The target was a bacterial arsenate reductase: MTGCAGSPLLTVTIYHNPRCSKSRETLQILVDDGYQPTVVEYLKTPPPAKKLEELLGMLGMEPRDLMRRKEAAYGENGLNDPDLSREALIKAMVENPILIERPIVVHGDRAALGRPPESVRDIL

The starting binder was a nanobody, numbered here sequentially along its chain: QVQLQESGGGSVQAGGSLRLSCVASGSISTINIIDWYRQAPGKQRELVAGIFSDGFTNYGDFVKGRFTISRDNAKNTVYLQMDSLKPEDTAVYYCAAGNDELPSQPPIYWGHGTQVTVSS

This is the structural model for those sequences.
Amino acid sequence: MTGCAGSPLLTVTIYHNPRCSKSRETLQILVDDGYQPTVVEYLKTPPPAKKLEELLGMLGMEPRDLMRRKEAAYGENGLNDPDLSREALIKAMVENPILIERPIVVHGDRAALGRPPESVRDIL
Amino acid sequence: QVQLQESGGGSVQAGGSLRLSCVASGSISTINIIDWYRQAPGKQRELVAGIFSDGFTNYGDFVKGRFTISRDNAKNTVYLQMDSLKPEDTAVYYCAAGNDELPSQPPIYWGHGTQVTVSS
């Protein structure tokens, strides 16, 4: 049984970029801790707006807190404008998933950003 | 600044093999990824393979096990071994370098490319 690694009945999901070293390290932590996570390559399958709202809520983040603000897409979409609505910022992440910081790990109703990778153990 | 120099391109019959080389020089400690991309006429540039400083490698789906990326750190050289070549592999192949913790758009360093032509 996996009592030290948390409940095996709850799903673990990682929003993953295999070309990101922290994302790979985080995935390895999940595997080492006995999980078989569902891997979502969010660059290929962007999370819809409703999912991003759920993730932001679980993470306790505002939309810009989850964005990679130095990406060209941030400037190209004018995302530094303080008058942009929350909905507009989330839509920008759906349309430009390169903006989404990674990896995001979800375990049940909890989420963590794997930066550093080890912090995801707090929600396992 | 990082400079990238490709070599090893050429013409080969379908089913043949080529090995591309990419020599990196300059501020190479600032990069942790070296990739191969390709671009056929009229098509967008697409990732072929990447190798990371931690040893991780990845490949475009179309590769299907036919290509192998590798690295010789003593020579600051990355290789792309291309086996079972098909006419569809005809393209200019580019070496590119970057850092996976920085924004993907800048800065990225590119070589000037090497032509691969596969005849049926």

All structures, and all gains, losses and ties in binding, were computed rather than measured.

## Round 1: Pro103→Ala

Pro103, in the binder's CDR3, lay against the target's Lys70 and Glu71. Put simply, Pro103→Ala was predicted to tighten binding. Alanine only grazed those residues, but the binder's Asp100 gained a backbone hydrogen bond to target Arg68. Removing the rigid proline may have let the loop settle. This variant became the parent, the best design so far and the basis for further substitutions.

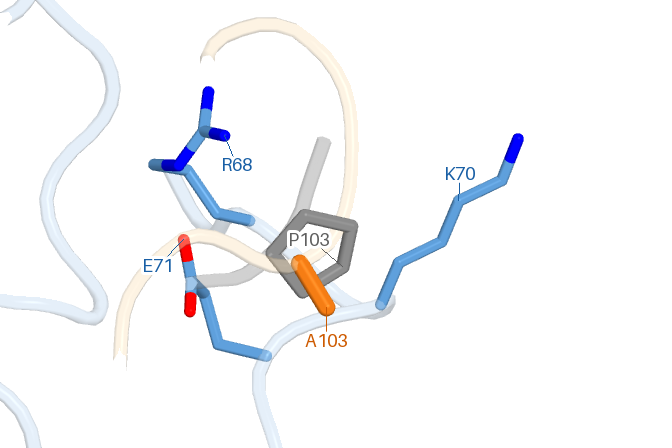
Pro103→Ala beside target Arg68, Lys70 and Glu71, with the old side chain gray, the new one orange and target residues blue. Each close-up shows one of several predicted models, with close polar atoms joined by dashes; some don't hold up in repeat predictions, and the text doesn't count them.

## Round 2: Asp100→Glu/Ala103→Glu

In CDR3, Asp100 touched target Cys20 and hydrogen-bonded to Ser21, while its backbone bonded to Arg68 and Arg102. Ala103 made only glancing contact. Predicted binding was weaker than the parent's, so the pair was dropped.

Glu100 kept the Cys20 and Ser21 contacts but lost both bonds from its backbone, and Glu103 found no steady partner. The binder's Glu101 traded its salt bridge with target Arg115 for a hydrogen bond to Ser21, and binder Leu102 and Ser104 each lost a backbone bond. The longer side chains may have displaced the loop.

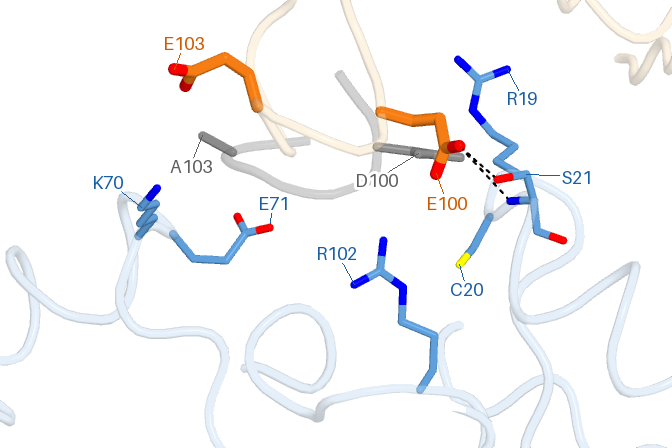
Asp100→Glu/Ala103→Glu with target Cys20, Ser21, Lys70, Glu71 and Arg102.

## Round 3: Phe56→Asp/Glu101→Ser

Phe56, in CDR2, rested on target Pro18 and Arg24, and Glu101, in CDR3, formed salt bridges with target Lys22 and Arg115. With both replaced, the binder was expected to bind far worse. No reliable pose emerged, and the parent stood. Losing either the ring or the charge pairing could have been responsible.

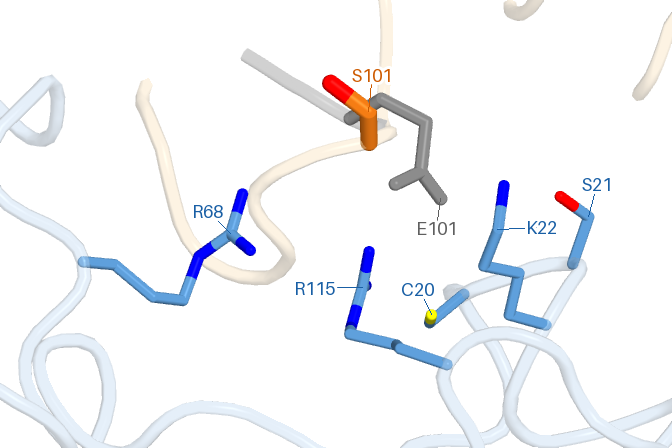
Glu101→Ser, laid onto the parent's pose, near target Lys22 and Arg115.

## Round 4: Asp35→Met/Asp100→Ser

Asp35, in CDR1, formed a salt bridge with target Arg19, while Asp100 held CDR3 against target Cys20 and Ser21. In the calculation, this pair hurt binding badly and was discarded. The binder could not be placed with confidence, plausibly because two carboxylates had been removed from beside a positively charged surface.

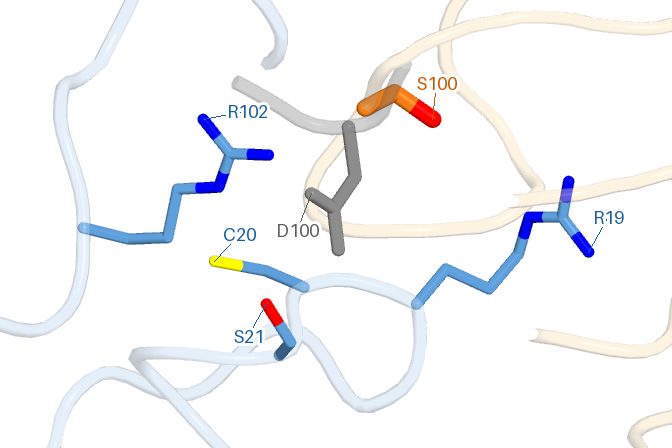
Asp100→Ser, laid onto the parent's pose, among target Arg19, Cys20, Ser21 and Arg102.

## Round 5: Asn58→Trp/Ser104→Thr

Asn58, in CDR2, lay against target Arg19 and hydrogen-bonded to it. Ser104, in CDR3, bonded to target Glu71 through both backbone and side chain. Against the parent, the computed result was better, and the variant took its place.

Trp58 kept the packing without the hydrogen bond, and Thr104 kept both of its bonds. Tryptophan might have stacked on the arginine, or threonine might have stiffened the loop, but the contacts singled out neither.

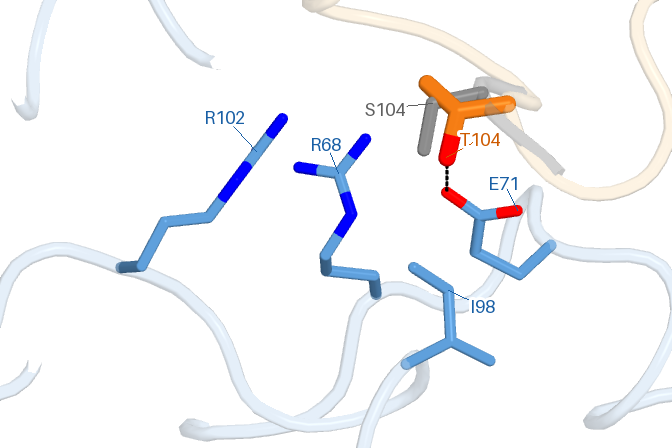
Ser104→Thr with target Arg68, Glu71, Ile98 and Arg102.

## Round 6: Phe52→Ile/Asp100→Tyr

Phe52, in CDR2, pressed against target Arg19, and Asp100 supplied the hydrogen bonds to target Ser21. The two substitutions were predicted to loosen binding greatly and were not kept. No dependable pose was found. Isoleucine lacked a flat face for the arginine, and tyrosine may have been too bulky for the aspartate's site.

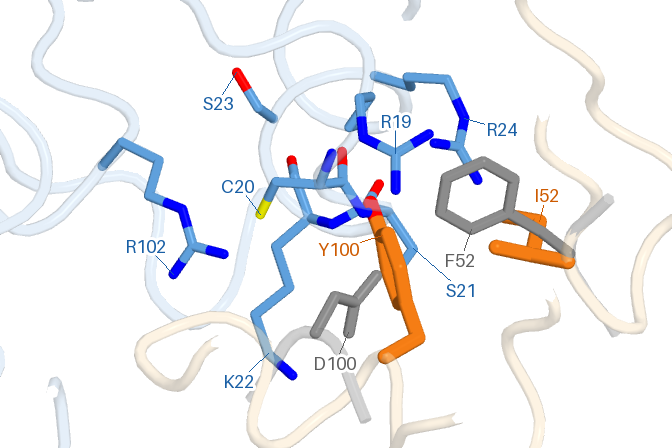
Phe52→Ile/Asp100→Tyr, laid onto the parent's pose, near target Arg19, Cys20, Ser21 and Arg102.

## Round 7: Phe56→Met/Pro106→Met

Phe56 covered target Pro18 and Arg24, whereas Pro106, in CDR3, only brushed target Ala72. Modelled binding fell far below that of the parent, which was retained. The pose was uncertain. A flexible methionine may have replaced the ring poorly, or the proline may have helped shape CDR3.

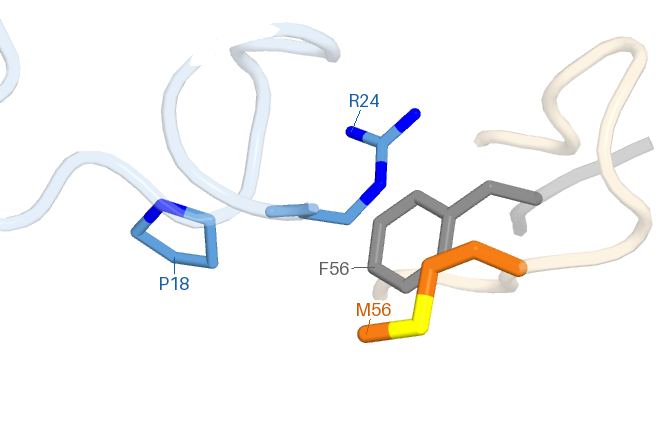
Phe56→Met beside target Pro18 and Arg24.

## Round 8: Asp35→Trp/Thr104→Gly

Asp35 paired with target Arg19, and Thr104 bonded twice to target Glu71. With these substitutions, much poorer binding was expected, and both were set aside. No convincing complex formed in the model. Tryptophan could not supply the charge, nor glycine the hydroxyl, so either could have contributed.

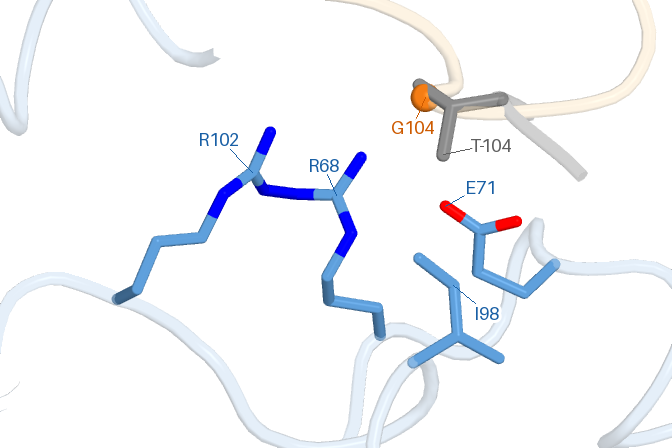
Thr104→Gly near target Arg68, Glu71, Ile98 and Arg102.

## Round 9: Phe52→Asn

This round changed only Phe52, which lay against target Arg19. The substitution severely hurt predicted binding and was rejected. The binder had no well-defined pose. Together with Round 6, this suggested a need for the aromatic ring, which can offer arginine a cation–π interaction that neither asparagine nor isoleucine can.

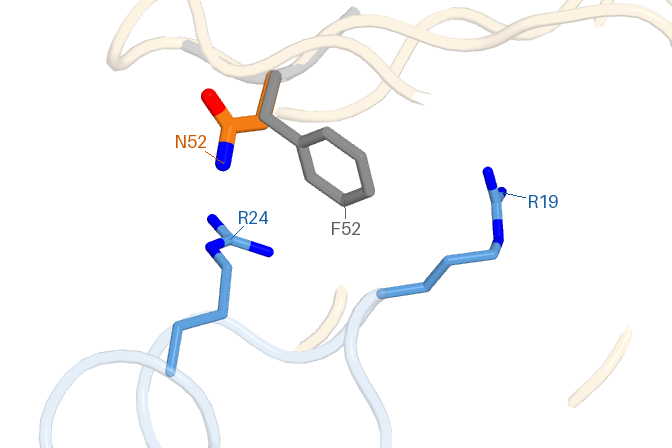
Phe52→Asn, laid onto the parent's pose, with target Arg19 and Arg24.

## Round 10: Asp54→Ser/Ala103→Thr

Asp54, in CDR2, formed a salt bridge with target Arg24, and Ala103 skimmed target Lys70 and Glu71. The computed comparison went heavily in favor of the parent, which stayed. The variant's placement was unreliable. The missing negative charge was a plausible cause, although a branched threonine might also have disturbed CDR3.

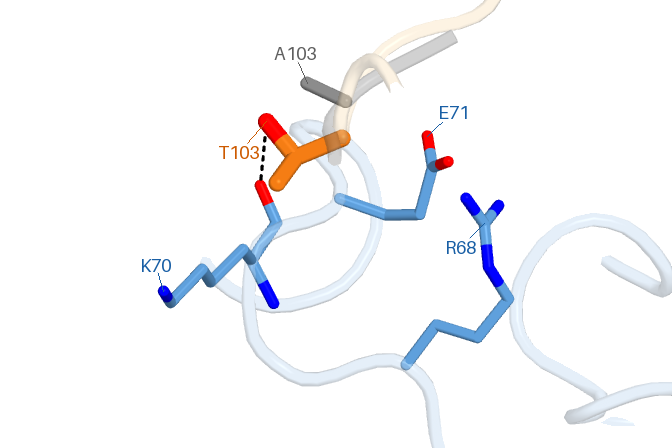
Ala103→Thr near target Arg68, Lys70 and Glu71.

## Round 11: Phe56→Tyr

This substitution added a hydroxyl to the ring lying on target Pro18 and Arg24. The binder was predicted to hold on about as tightly as before, so the parent kept phenylalanine. Tyr56 touched the same two residues, suggesting that the ring did the work.

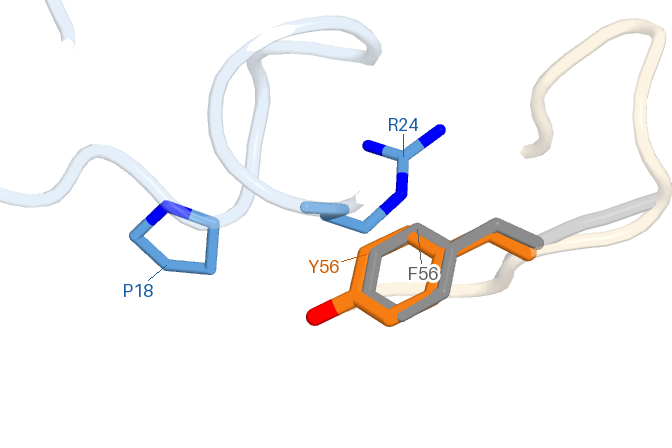
Phe56→Tyr against target Pro18 and Arg24.

## Round 12: Phe56→Ile

Here a branched aliphatic side chain replaced the same ring over target Pro18 and Arg24. Predicted binding strength was lower than the parent's, and isoleucine was not adopted. Ile56 still reached Arg24 but lost Pro18. Hydrophobicity alone was apparently insufficient, since spanning both residues seemed to take a broad, flat side chain.

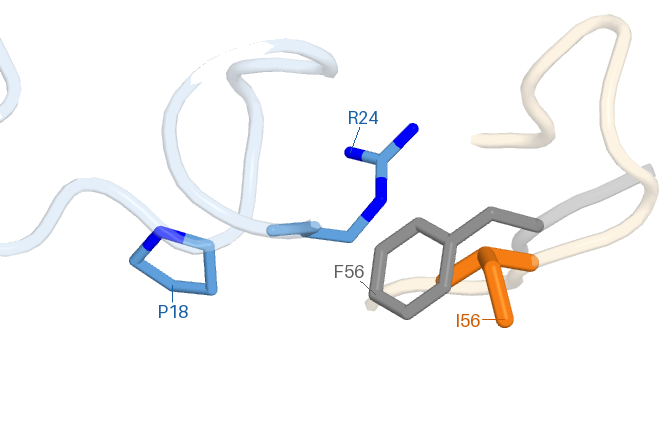
Phe56→Ile with target Pro18 and Arg24.

## Round 13: Asp35→Thr

Asp35, the salt-bridge partner of target Arg19, was now replaced on its own. The binder was expected to bind far worse, and the parent remained. No trustworthy pose was obtained. Threonine is polar and similar in size, so the lost charge was the likely cause, consistent with the methionine and tryptophan variants.

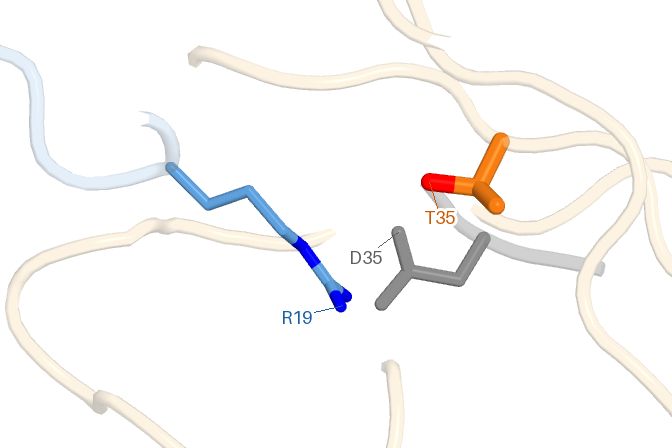
Asp35→Thr beside target Arg19.

## Round 14: Phe56→Trp/Trp58→Tyr

Phe56 sat on target Pro18 and Arg24, and Trp58 on target Arg19. Changing both aromatics sharply reduced modelled binding, and neither substitution was carried forward.

Trp56 kept the old contacts and also reached Arg19, which Tyr58 still touched. However, the binder's Asp35 and framework Leu47 lost their hold on Arg19, and its Asp100 no longer lay against target Cys20. The new rings may have shifted the arginine, gaining a contact at the expense of more valuable ones.

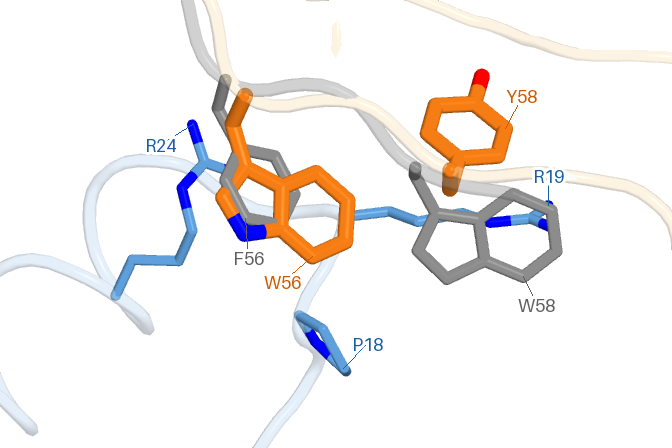
Phe56→Trp/Trp58→Tyr around target Pro18, Arg19 and Arg24.

## Round 15: Glu101→Trp/Ala103→Asp

The binder's Glu101 lay against target Lys22 and paired with both it and Arg115, while Ala103 contributed little contact. The variant was computed to be far worse than the parent and was abandoned.

Trp101 made no lasting contact. Asp103 formed salt bridges with target Arg68 and Arg102 but approached the like charge of the target's own Glu101, and binder Asp61 paired with target Lys44. Meanwhile, binder Asp100 and Leu102 lost their backbone bonds to Arg68, and Asp100 left Cys20. The new salt bridges apparently could not repay the disruption of CDR3.

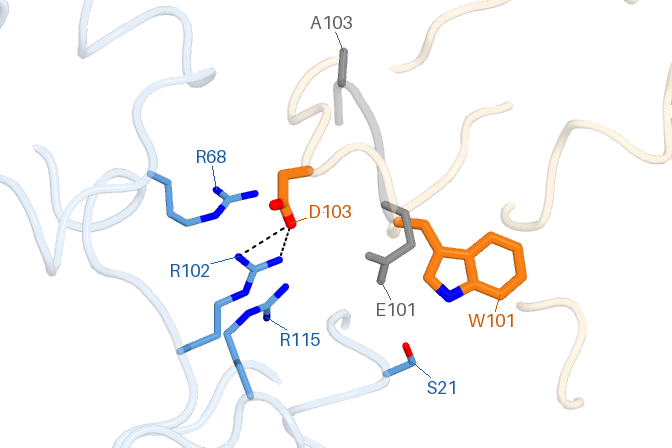
Glu101→Trp/Ala103→Asp, with the parent laid onto the new pose, near target Ser21, Arg68, Arg102 and Arg115.

## Round 16: Ile33→Val/Trp58→Asn

Ile33, in CDR1, grazed target Arg19, and Trp58 lay against it. This pair was predicted to tighten binding and became the new parent. Val33 remained peripheral, while the restored Asn58 regained its hydrogen bond to Arg19 and kept the packing. That bond may have helped, but valine's share could not be separated. Tryptophan was evidently not essential.

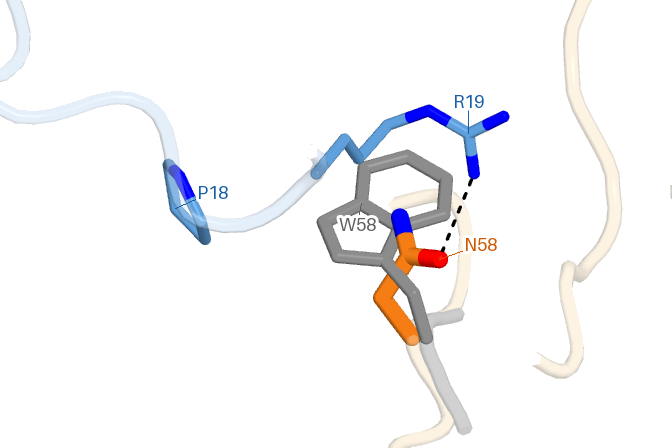
Trp58→Asn beside target Pro18 and Arg19.

## Round 17: Asn58→Gly

This substitution removed the side chain that touched and hydrogen-bonded to target Arg19. Predicted binding was far weaker than the parent's, so asparagine stayed. Gly58 had no steady contact, and the binder adopted a different pose. Because tryptophan had been tolerated, lost packing or added backbone flexibility seemed a likelier cause than the lost hydrogen bond alone.

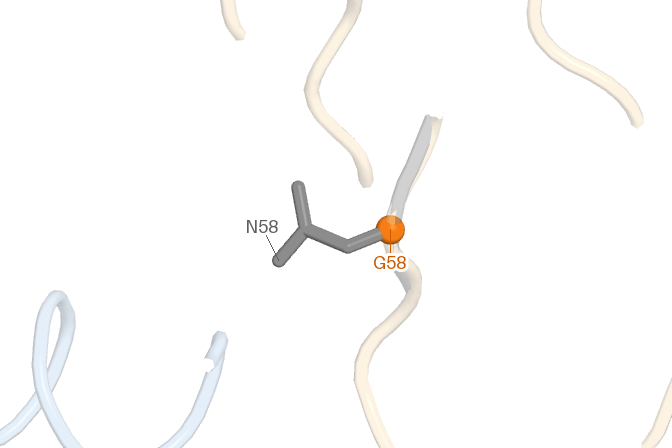
Asn58→Gly, with the parent laid onto the new pose and no target residue close enough to be drawn.

## The resulting design and its lessons

The best design came from Round 16 and carried Ile33→Val/Pro103→Ala/Ser104→Thr: QVQLQESGGGSVQAGGSLRLSCVASGSISTINVIDWYRQAPGKQRELVAGIFSDGFTNYGDFVKGRFTISRDNAKNTVYLQMDSLKPEDTAVYYCAAGNDELATQPPIYWGHGTQVTVSS

Its predicted binding was far better than that of the starting nanobody, and its interface was modelled with confidence.

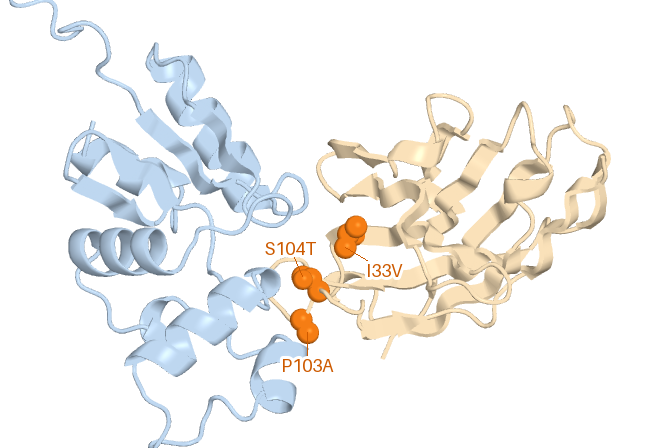
The final complex, with the target pale blue, the binder pale orange and side chains that differ from the start as orange spheres.

The predictions favored a binder that enclosed target Arg19 with a negative charge at position 35, an aromatic ring at 52, Leu47 alongside, and a packing side chain at 58, asparagine in the best design. Target Pro18 and Arg24 suited phenylalanine or tyrosine at binder position 56, with Asp54 supplying a salt bridge to Arg24.

In CDR3, the models favored Asp100 against target Cys20 and Ser21, and Glu101 between target Lys22 and Arg115, although these positions, like 54, were changed only in pairs. They also favored a small alanine at 103, a hydroxyl at 104 for target Glu71, and a loop whose backbone could bond to target Arg68, Glu71 and Arg102.

The changes to avoid, by these predictions, were removing the acidic anchors, replacing the CDR2 phenylalanines with nonaromatic residues, putting glycine at 58, and adding bulk or charge that won new contacts while displacing established ones.